# Nanobody mutations at a mixed polar and hydrophobic site on the PhiH1 repressor-like protein

This site on the PhiH1 repressor-like protein sets hydrophobic strand residues among polar loops and glutamate-bearing helices. A binder must cover the nonpolar surface while accommodating nearby groups that are costly to strip of water. All structures and binding effects described here, however plausible, are computed rather than measured.

Target sequence: MRYSGDWMVLADDRILEYIRENESGRPTAMAESGYVRYSRQYVHQRCKKLTKHGLLKHLGNGVYIITERGEGYLNGEIDTSEDAPDEVEPVFDEDNGPSVGENHEQV

Starting nanobody (VHH) sequence: QLQLVESGGGLVQAGGSLRLSCTASGSADFEGWFRQGPGKEREFVAVIFVRTGITYYVDSVKGRFTISRDNAKNTLYLQMNSLKSEDTAVYYCAAATPRDLNRMYWGKGTRVTVSS

In silico complex, binder last:
Amino acid sequence: MRYSGDWMVLADDRILEYIRENESGRPTAMAESGYVRYSRQYVHQRCKKLTKHGLLKHLGNGVYIITERGEGYLNGEIDTSEDAPDEVEPVFDEDNGPSVGENHEQV
Amino acid sequence: QLQLVESGGGLVQAGGSLRLSCTASGSADFEGWFRQGPGKEREFVAVIFVRTGITYYVDSVKGRFTISRDNAKNTLYLQMNSLKSEDTAVYYCAAATPRDLNRMYWGKGTRVTVSS
Repeated sequence: MRYSGDWMVLADDRILEYIRENESGRPTAMAESGYVRYSRQYVHQRCKKLTKHGLLKHLGNGVYIITERGEGYLNGEIDTSEDAPDEVEPVFDEDNGPSVGENHEQV
Repeated sequence: QLQLVESGGGLVQAGGSLRLSCTASGSADFEGWFRQGPGKEREFVAVIFVRTGITYYVDSVKGRFTISRDNAKNTLYLQMNSLKSEDTAVYYCAAATPRDLNRMYWGKGTRVTVSS
């Protein structure tokens, strides 16, 4: 059994399921898949909402991947009515980050 | 801890080609390239997903850049053709492991400079 917060809708479950199965998702591809049976625009809106609540991560150019929190939701391991962490920023490991060029432009 | 080491950057004239390499110390769910130009935010360039082999590119590089992987060498490549001055950046290899998709690992970067 999944524990859905008030902000979640059925489309969110379909999107998360698609992305877990396919490793990634773009709103256009998901809307055309026959599994996520919603408009491209609506799917995009829900992807942004899911990202804000920490269930997806946006890599760029409309590519989304599922997070550990998103997998936990699908597995009934978390309750999304609780506070989500802030959106996870790209992690610069200080030992592995852009220290070579000193190009720390992201915050 | 996954470690990533990039190589292959350098100075190249516009219209030229360059191939970047990234050697990884372990397994990942996806591997990709990001870049950061002077005074700009880091941006997505290309990604390849390990299980499906699916690739995605930022629109500005489609048809010019090709991401690929040599599984035997555990090495990720970015073939960059028809280079433009706007491609000038530090290029970073990035990966996410199966255990923590919110945590991305980054290489130290390799500088690419495209001159007119």

Numbering is sequential along each chain and follows no antibody scheme. All mutations are in the binder, and each candidate is built from, and compared with, the best design so far.

## Val50Arg + Leu101Arg

This candidate is predicted to bind more strongly than the starting design. Leu101 only grazes the target, whereas Arg101, in a shifted pose, forms a salt bridge with the target's helical Glu71. Either residue at position 50 just brushes target Glu23. The salt bridge is the likelier cause, although neither mutation is tested alone. Both are carried forward.

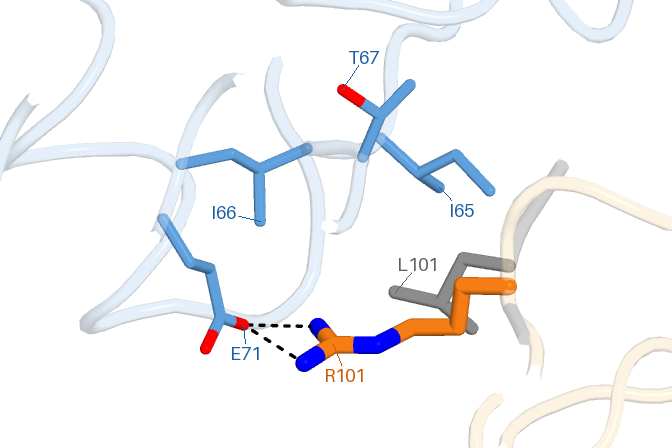
Leu101Arg near target Ile65, Ile66, Thr67 and Glu71, with the old side chain gray, the new one orange and target residues blue. In every panel, a dashed line is a polar contact in that particular model; only those that persist from model to model count as bonds in the text.

## Arg51His

Arg51His is expected to leave binding about as it is. Histidine loses a hydrogen bond to the backbone of target Glu21 but keeps the main-chain hydrogen bond and packing with Glu23, suggesting that the Glu21 bond adds little. Arg51 stays.

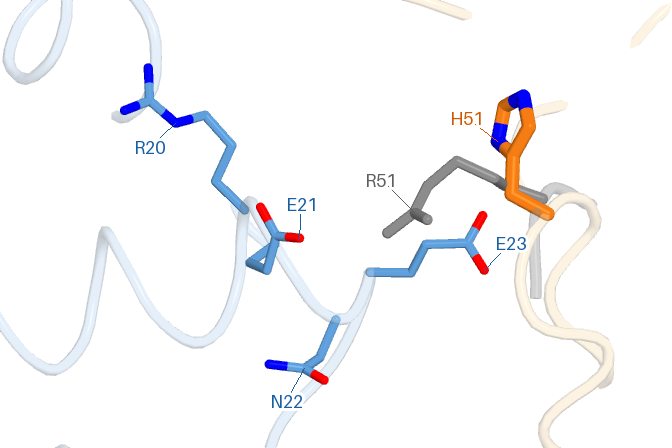
Arg51His beside target Arg20, Glu21, Asn22 and Glu23.

## Asn102Glu

The predicted outcome of Asn102Glu is a gain in binding. Glutamate preserves the hydrogen bonds to target Lys57 and the Glu68 backbone and adds packing against Thr67. The pose shifts, bringing binder Arg101 to the backbone of target Glu23 and parting binder Arg42 from target Phe92. The longer side chain's fit may outweigh its proximity to the negative Glu68. The mutation is kept.

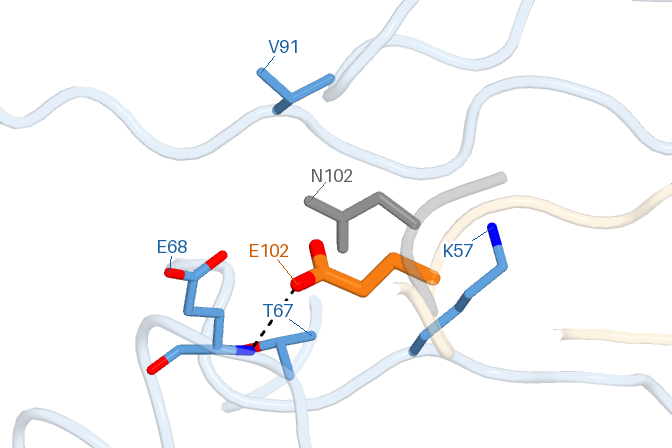
Asn102Glu near target Lys57, Thr67 and Glu68, with the old binder laid onto the new pose.

## Phe30Tyr

The Phe30Tyr candidate is modelled as binding more strongly than the best design so far. Both rings rest against the target's strand residues Leu59 and Ile65. The pose shifts, but the hydroxyl gains no evident partner, so the contacts leave the improvement unexplained. Tyr30 is carried forward.

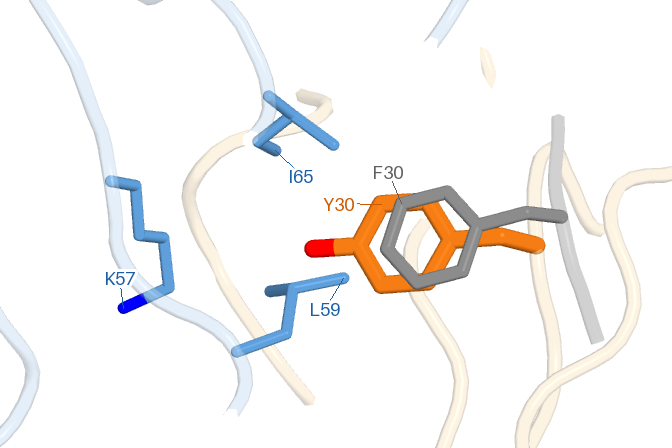
Phe30Tyr beside target Lys57, Leu59 and Ile65.

## Val47Trp + Glu102Asp

This pair is expected to weaken binding greatly, and the candidate cannot be placed reliably on the target. Tryptophan adds bulk where Val47 has no stable target contact, while aspartate may be too short to reproduce the contacts with target Thr67 and Glu68. Either could be responsible, and neither is kept.

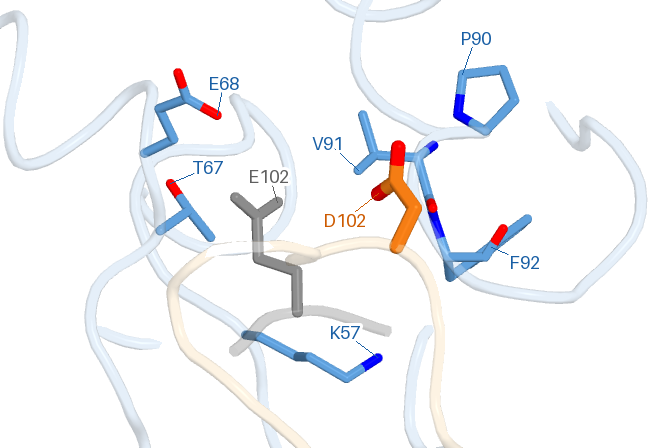
Glu102Asp laid onto the earlier design's pose, near target Lys57, Thr67 and Glu68.

## Arg101Val + Glu102Tyr

The computed outcome of this pair is a large loss of binding. Hydrogen bonds to the backbones of target Glu23 and Glu68 disappear. In the altered pose, Val101 meets target Lys57 and Thr67, and Tyr102 meets Gly54, Pro85 and Val88. These contacts apparently fail to compensate, and the pair is dropped.

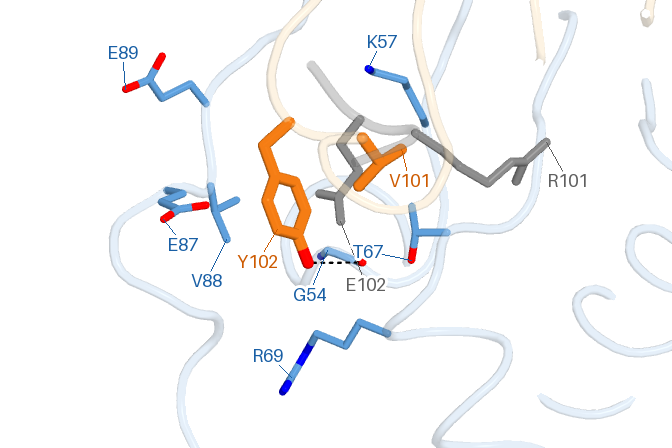
Arg101Val + Glu102Tyr near target Gly54, Lys57, Thr67 and Val88, with the old binder laid onto the new pose.

## Phe49Thr

The Phe49Thr candidate is predicted to bind far less strongly. Phe49 spans the target's loop residues Glu23 and Ser24 and strand residues Val63 and Ile65. Threonine reaches only Glu23. Both it and binder Tyr30 gain hydrogen bonds there, but these seem a poor exchange for hydrophobic coverage. Phe49 stays.

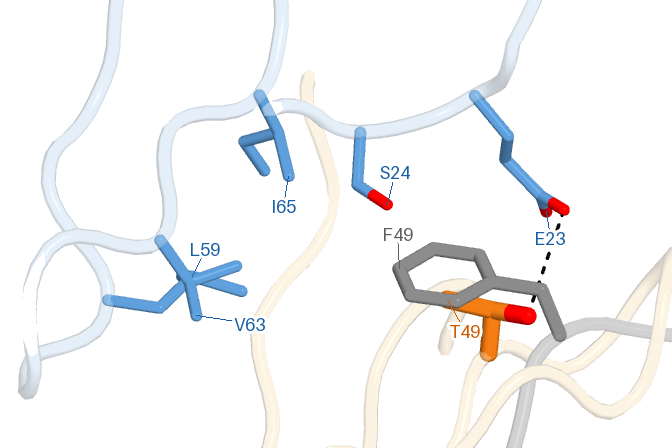
Phe49Thr among target Glu23, Ser24, Val63 and Ile65.

## Arg51Gln + Glu102His

Together these mutations are expected to weaken binding sharply. Gln51 retains only its main-chain hydrogen bond to target Glu23, while His102 loses the bond to the target's Glu68 backbone and scarcely reaches Thr67. The earlier tolerance of His51 points toward position 102 as the cause, without proving it. Neither is kept.

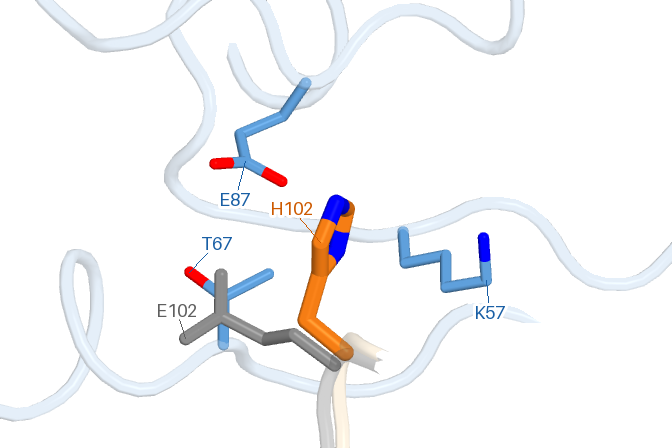
Glu102His near target Lys57, Thr67 and Glu87, with the old binder laid onto the new pose.

## Asp29Ser

The modelled outcome of Asp29Ser is a gain in binding. Asp29 places a negative charge near target Glu23, whereas neutral serine makes only glancing contact in an adjusted pose. Relief of repulsion is the likely benefit, and Ser29 is carried forward.

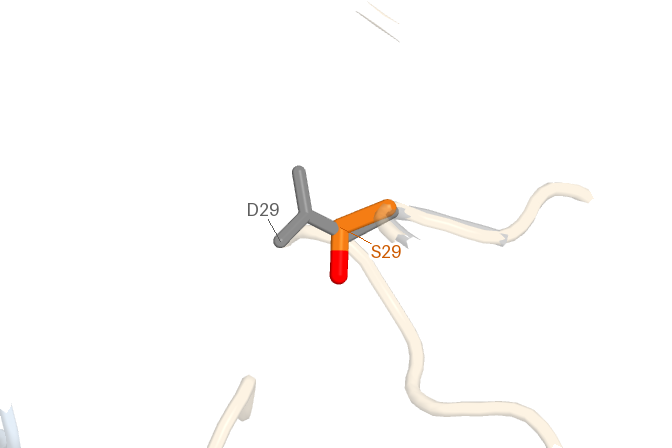
Asp29Ser, with the old binder laid onto the new pose and no target residue close enough to draw.

## Ser29Arg

The Ser29Arg candidate is predicted to bind less strongly than the best design so far. Despite its opposite charge, arginine forms no salt bridge with target Glu23. The pose shifts, exchanging contacts with target Val63 and Arg26 for others with Leu59, Asn61 and Ile66. A small neutral residue seems to suit this position, and Ser29 stays.

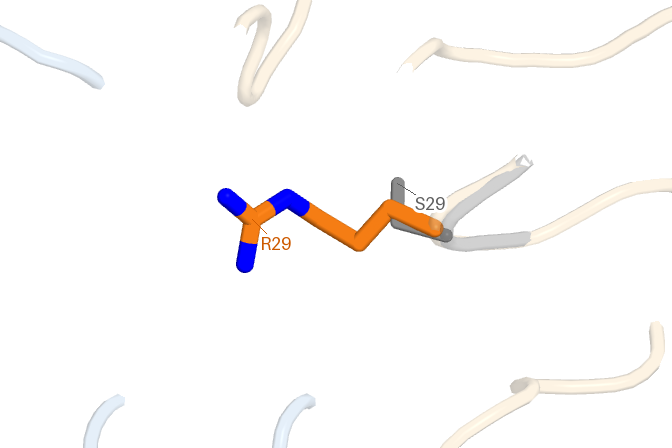
Ser29Arg, with no target residue close enough to draw.

## Arg51Tyr + Met104Tyr

This pair is expected to weaken binding severely, and no dependable binding geometry emerges. Rigid rings replace flexible side chains beside target Glu21 and Glu23 (position 51) and Lys57 and Leu59 (position 104). Crowding is possible at either site, and both mutations are discarded.

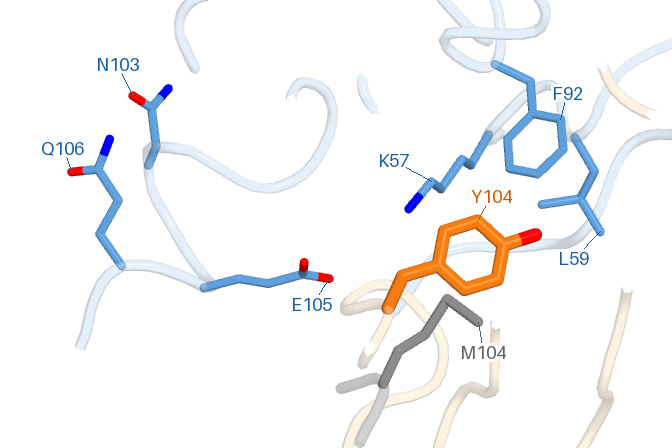
Met104Tyr near target Lys57, Leu59 and Phe92.

## Glu102Arg

The predicted outcome of Glu102Arg is a large loss of binding. Arginine still lies against target Thr67 but hydrogen-bonds to the backbone of Asp86 instead of Glu68. The binder moves and sheds contacts with target Arg26, Asn61 and Val63. Geometry appears to matter more here than removing a like-charge pairing, and Glu102 stays.

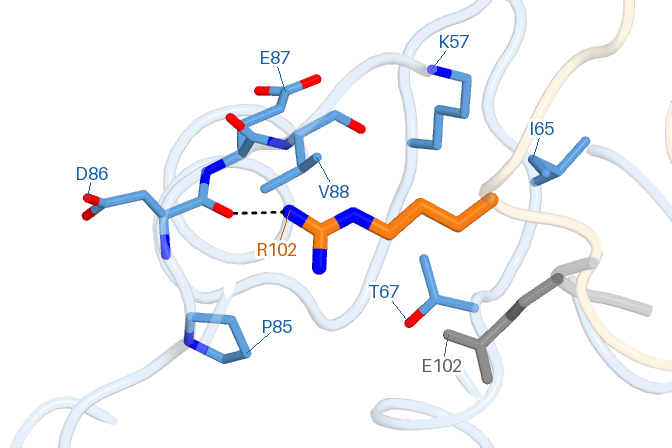
Glu102Arg near target Lys57, Thr67 and Asp86.

## Phe49Tyr + Arg103His

This candidate is computed to bind far less strongly, and its placement is uncertain. A hydroxyl may be hard to bury where Phe49 meets target Val63 and Ile65. Arg103 only skims target Glu105, but its replacement could also contribute. Neither mutation is kept.

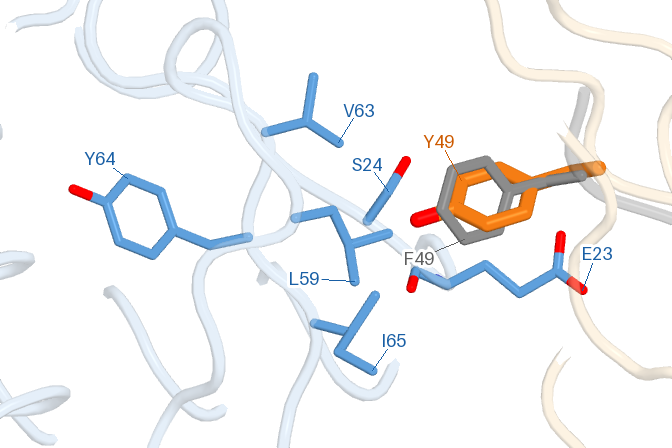
Phe49Tyr laid onto the earlier design's pose, among target Glu23, Ser24, Val63 and Ile65.

## Tyr30Pro

Tyr30Pro is expected to weaken binding greatly, with no trustworthy model of the complex. Proline removes the aromatic ring covering target Leu59 and Ile65 and constrains the binder's backbone, either of which could explain the loss. Tyr30 stays.

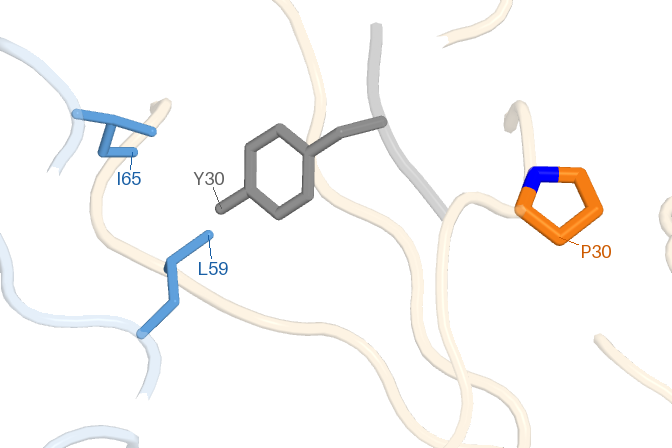
Tyr30Pro laid onto the earlier design's pose, beside target Leu59 and Ile65.

## Phe49Leu

The modelled outcome of Phe49Leu is a large loss of binding. Leucine maintains contact with target Glu23 and Ser24 but, like threonine, misses Val63 and Ile65, and other contacts fall away as the pose shifts. Hydrophobicity without the phenyl ring's reach seems insufficient. Phe49 is retained.

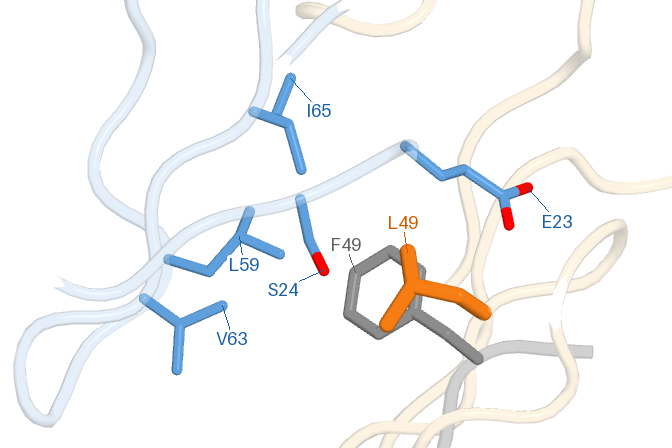
Phe49Leu among target Glu23, Ser24, Val63 and Ile65.

## Asp100Asn

The Asp100Asn candidate is predicted to bind about as strongly as the best design so far. Neither residue contacts the target consistently, which may be why removing the charge matters little. Asp100 stays.

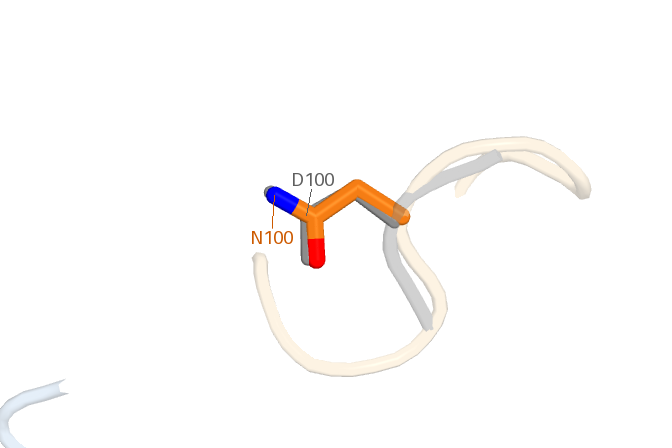
Asp100Asn, with the old binder laid onto the new pose and no target residue close enough to draw.

## Met104Gln

Met104Gln is expected to leave binding essentially unchanged. Methionine lightly touches target Lys57 and Leu59, while glutamine, in a shifted pose, settles against Lys57 and forms a backbone-to-backbone hydrogen bond with Val91. Binder Phe49 and Arg103 also gain contacts, so a more extensive interface need not bring a predicted benefit. Met104 stays.

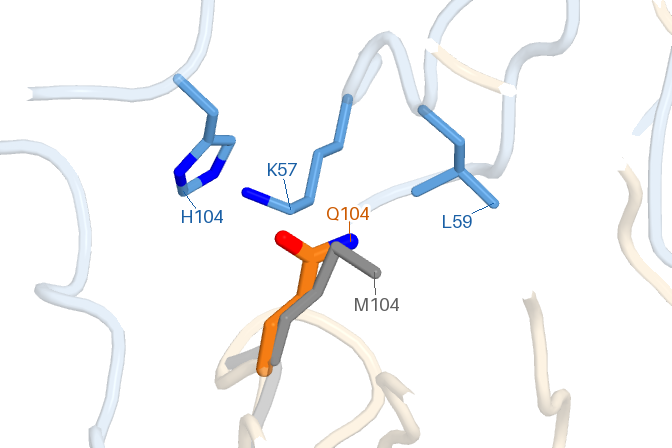
Met104Gln near target Lys57, Leu59 and His104, with the old binder laid onto the new pose.

## Tyr56Thr

The computed outcome of Tyr56Thr is a loss of binding. Threonine still meets target Arg26 and Val63 but loses the hydrogen bond and packing with Ser24. Binder Tyr57 also loses its backbone hydrogen bond to target Arg26. Tyrosine's length probably delivers the hydroxyl to Ser24, and Tyr56 is retained.

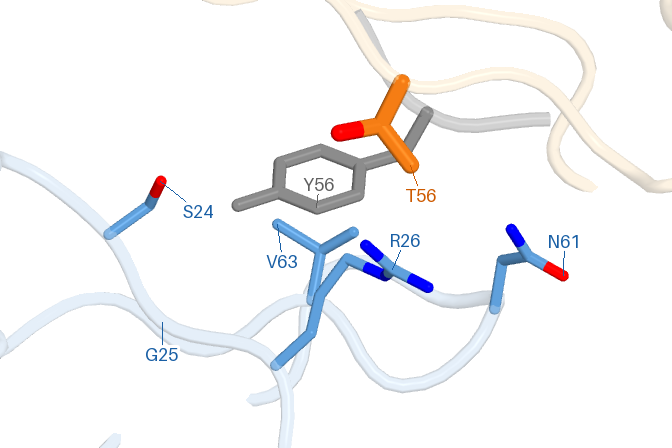
Tyr56Thr beside target Ser24, Arg26 and Val63.

## Arg101Lys

The Arg101Lys candidate is predicted to bind about as strongly as the best design so far. In that design Arg101 again forms a salt bridge with target Glu71, and lysine preserves it despite a shift in pose. Either long, positive side chain appears adequate. Arg101 stays.

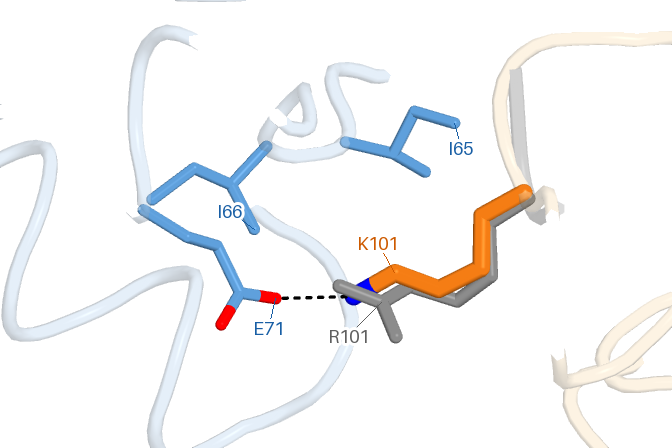
Arg101Lys near target Ile65, Ile66 and Glu71.

## Asp29Ser + Phe30Tyr + Val50Arg + Leu101Arg + Asn102Glu

The best design of the series combines these five mutations. It is predicted to bind far more strongly than the start, with a confidently modelled interface.

Final sequence: QLQLVESGGGLVQAGGSLRLSCTASGSASYEGWFRQGPGKEREFVAVIFRRTGITYYVDSVKGRFTISRDNAKNTLYLQMNSLKSEDTAVYYCAAATPRDRERMYWGKGTRVTVSS

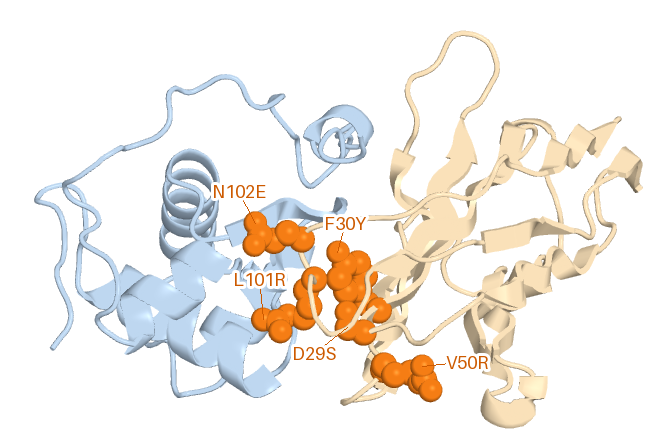
The final complex, with the target pale blue, the binder pale orange and side chains that differ from the start as orange spheres.

The predictions favor aromatic coverage of the target's Leu59, Val63 and Ile65, supplied by tyrosine at binder position 30 and phenylalanine at 49, with tyrosine at 56 also reaching target Ser24. Binder Arg51 and Thr52 hydrogen-bond to target Glu23, and histidine can substitute at 51. Toward the target's Glu68 and Glu71, the predictions favor glutamate at binder position 102, for its packing and backbone hydrogen bond, and arginine or lysine at 101, for a salt bridge. Small, neutral serine is preferred at 29.

The predictions disfavor smaller side chains at 49 and 56, proline at 30, and aspartate at 29. They also argue against adding positive charge merely because a target glutamate is nearby: arginine weakens predicted binding at both 29 and 102, where it forms no salt bridge.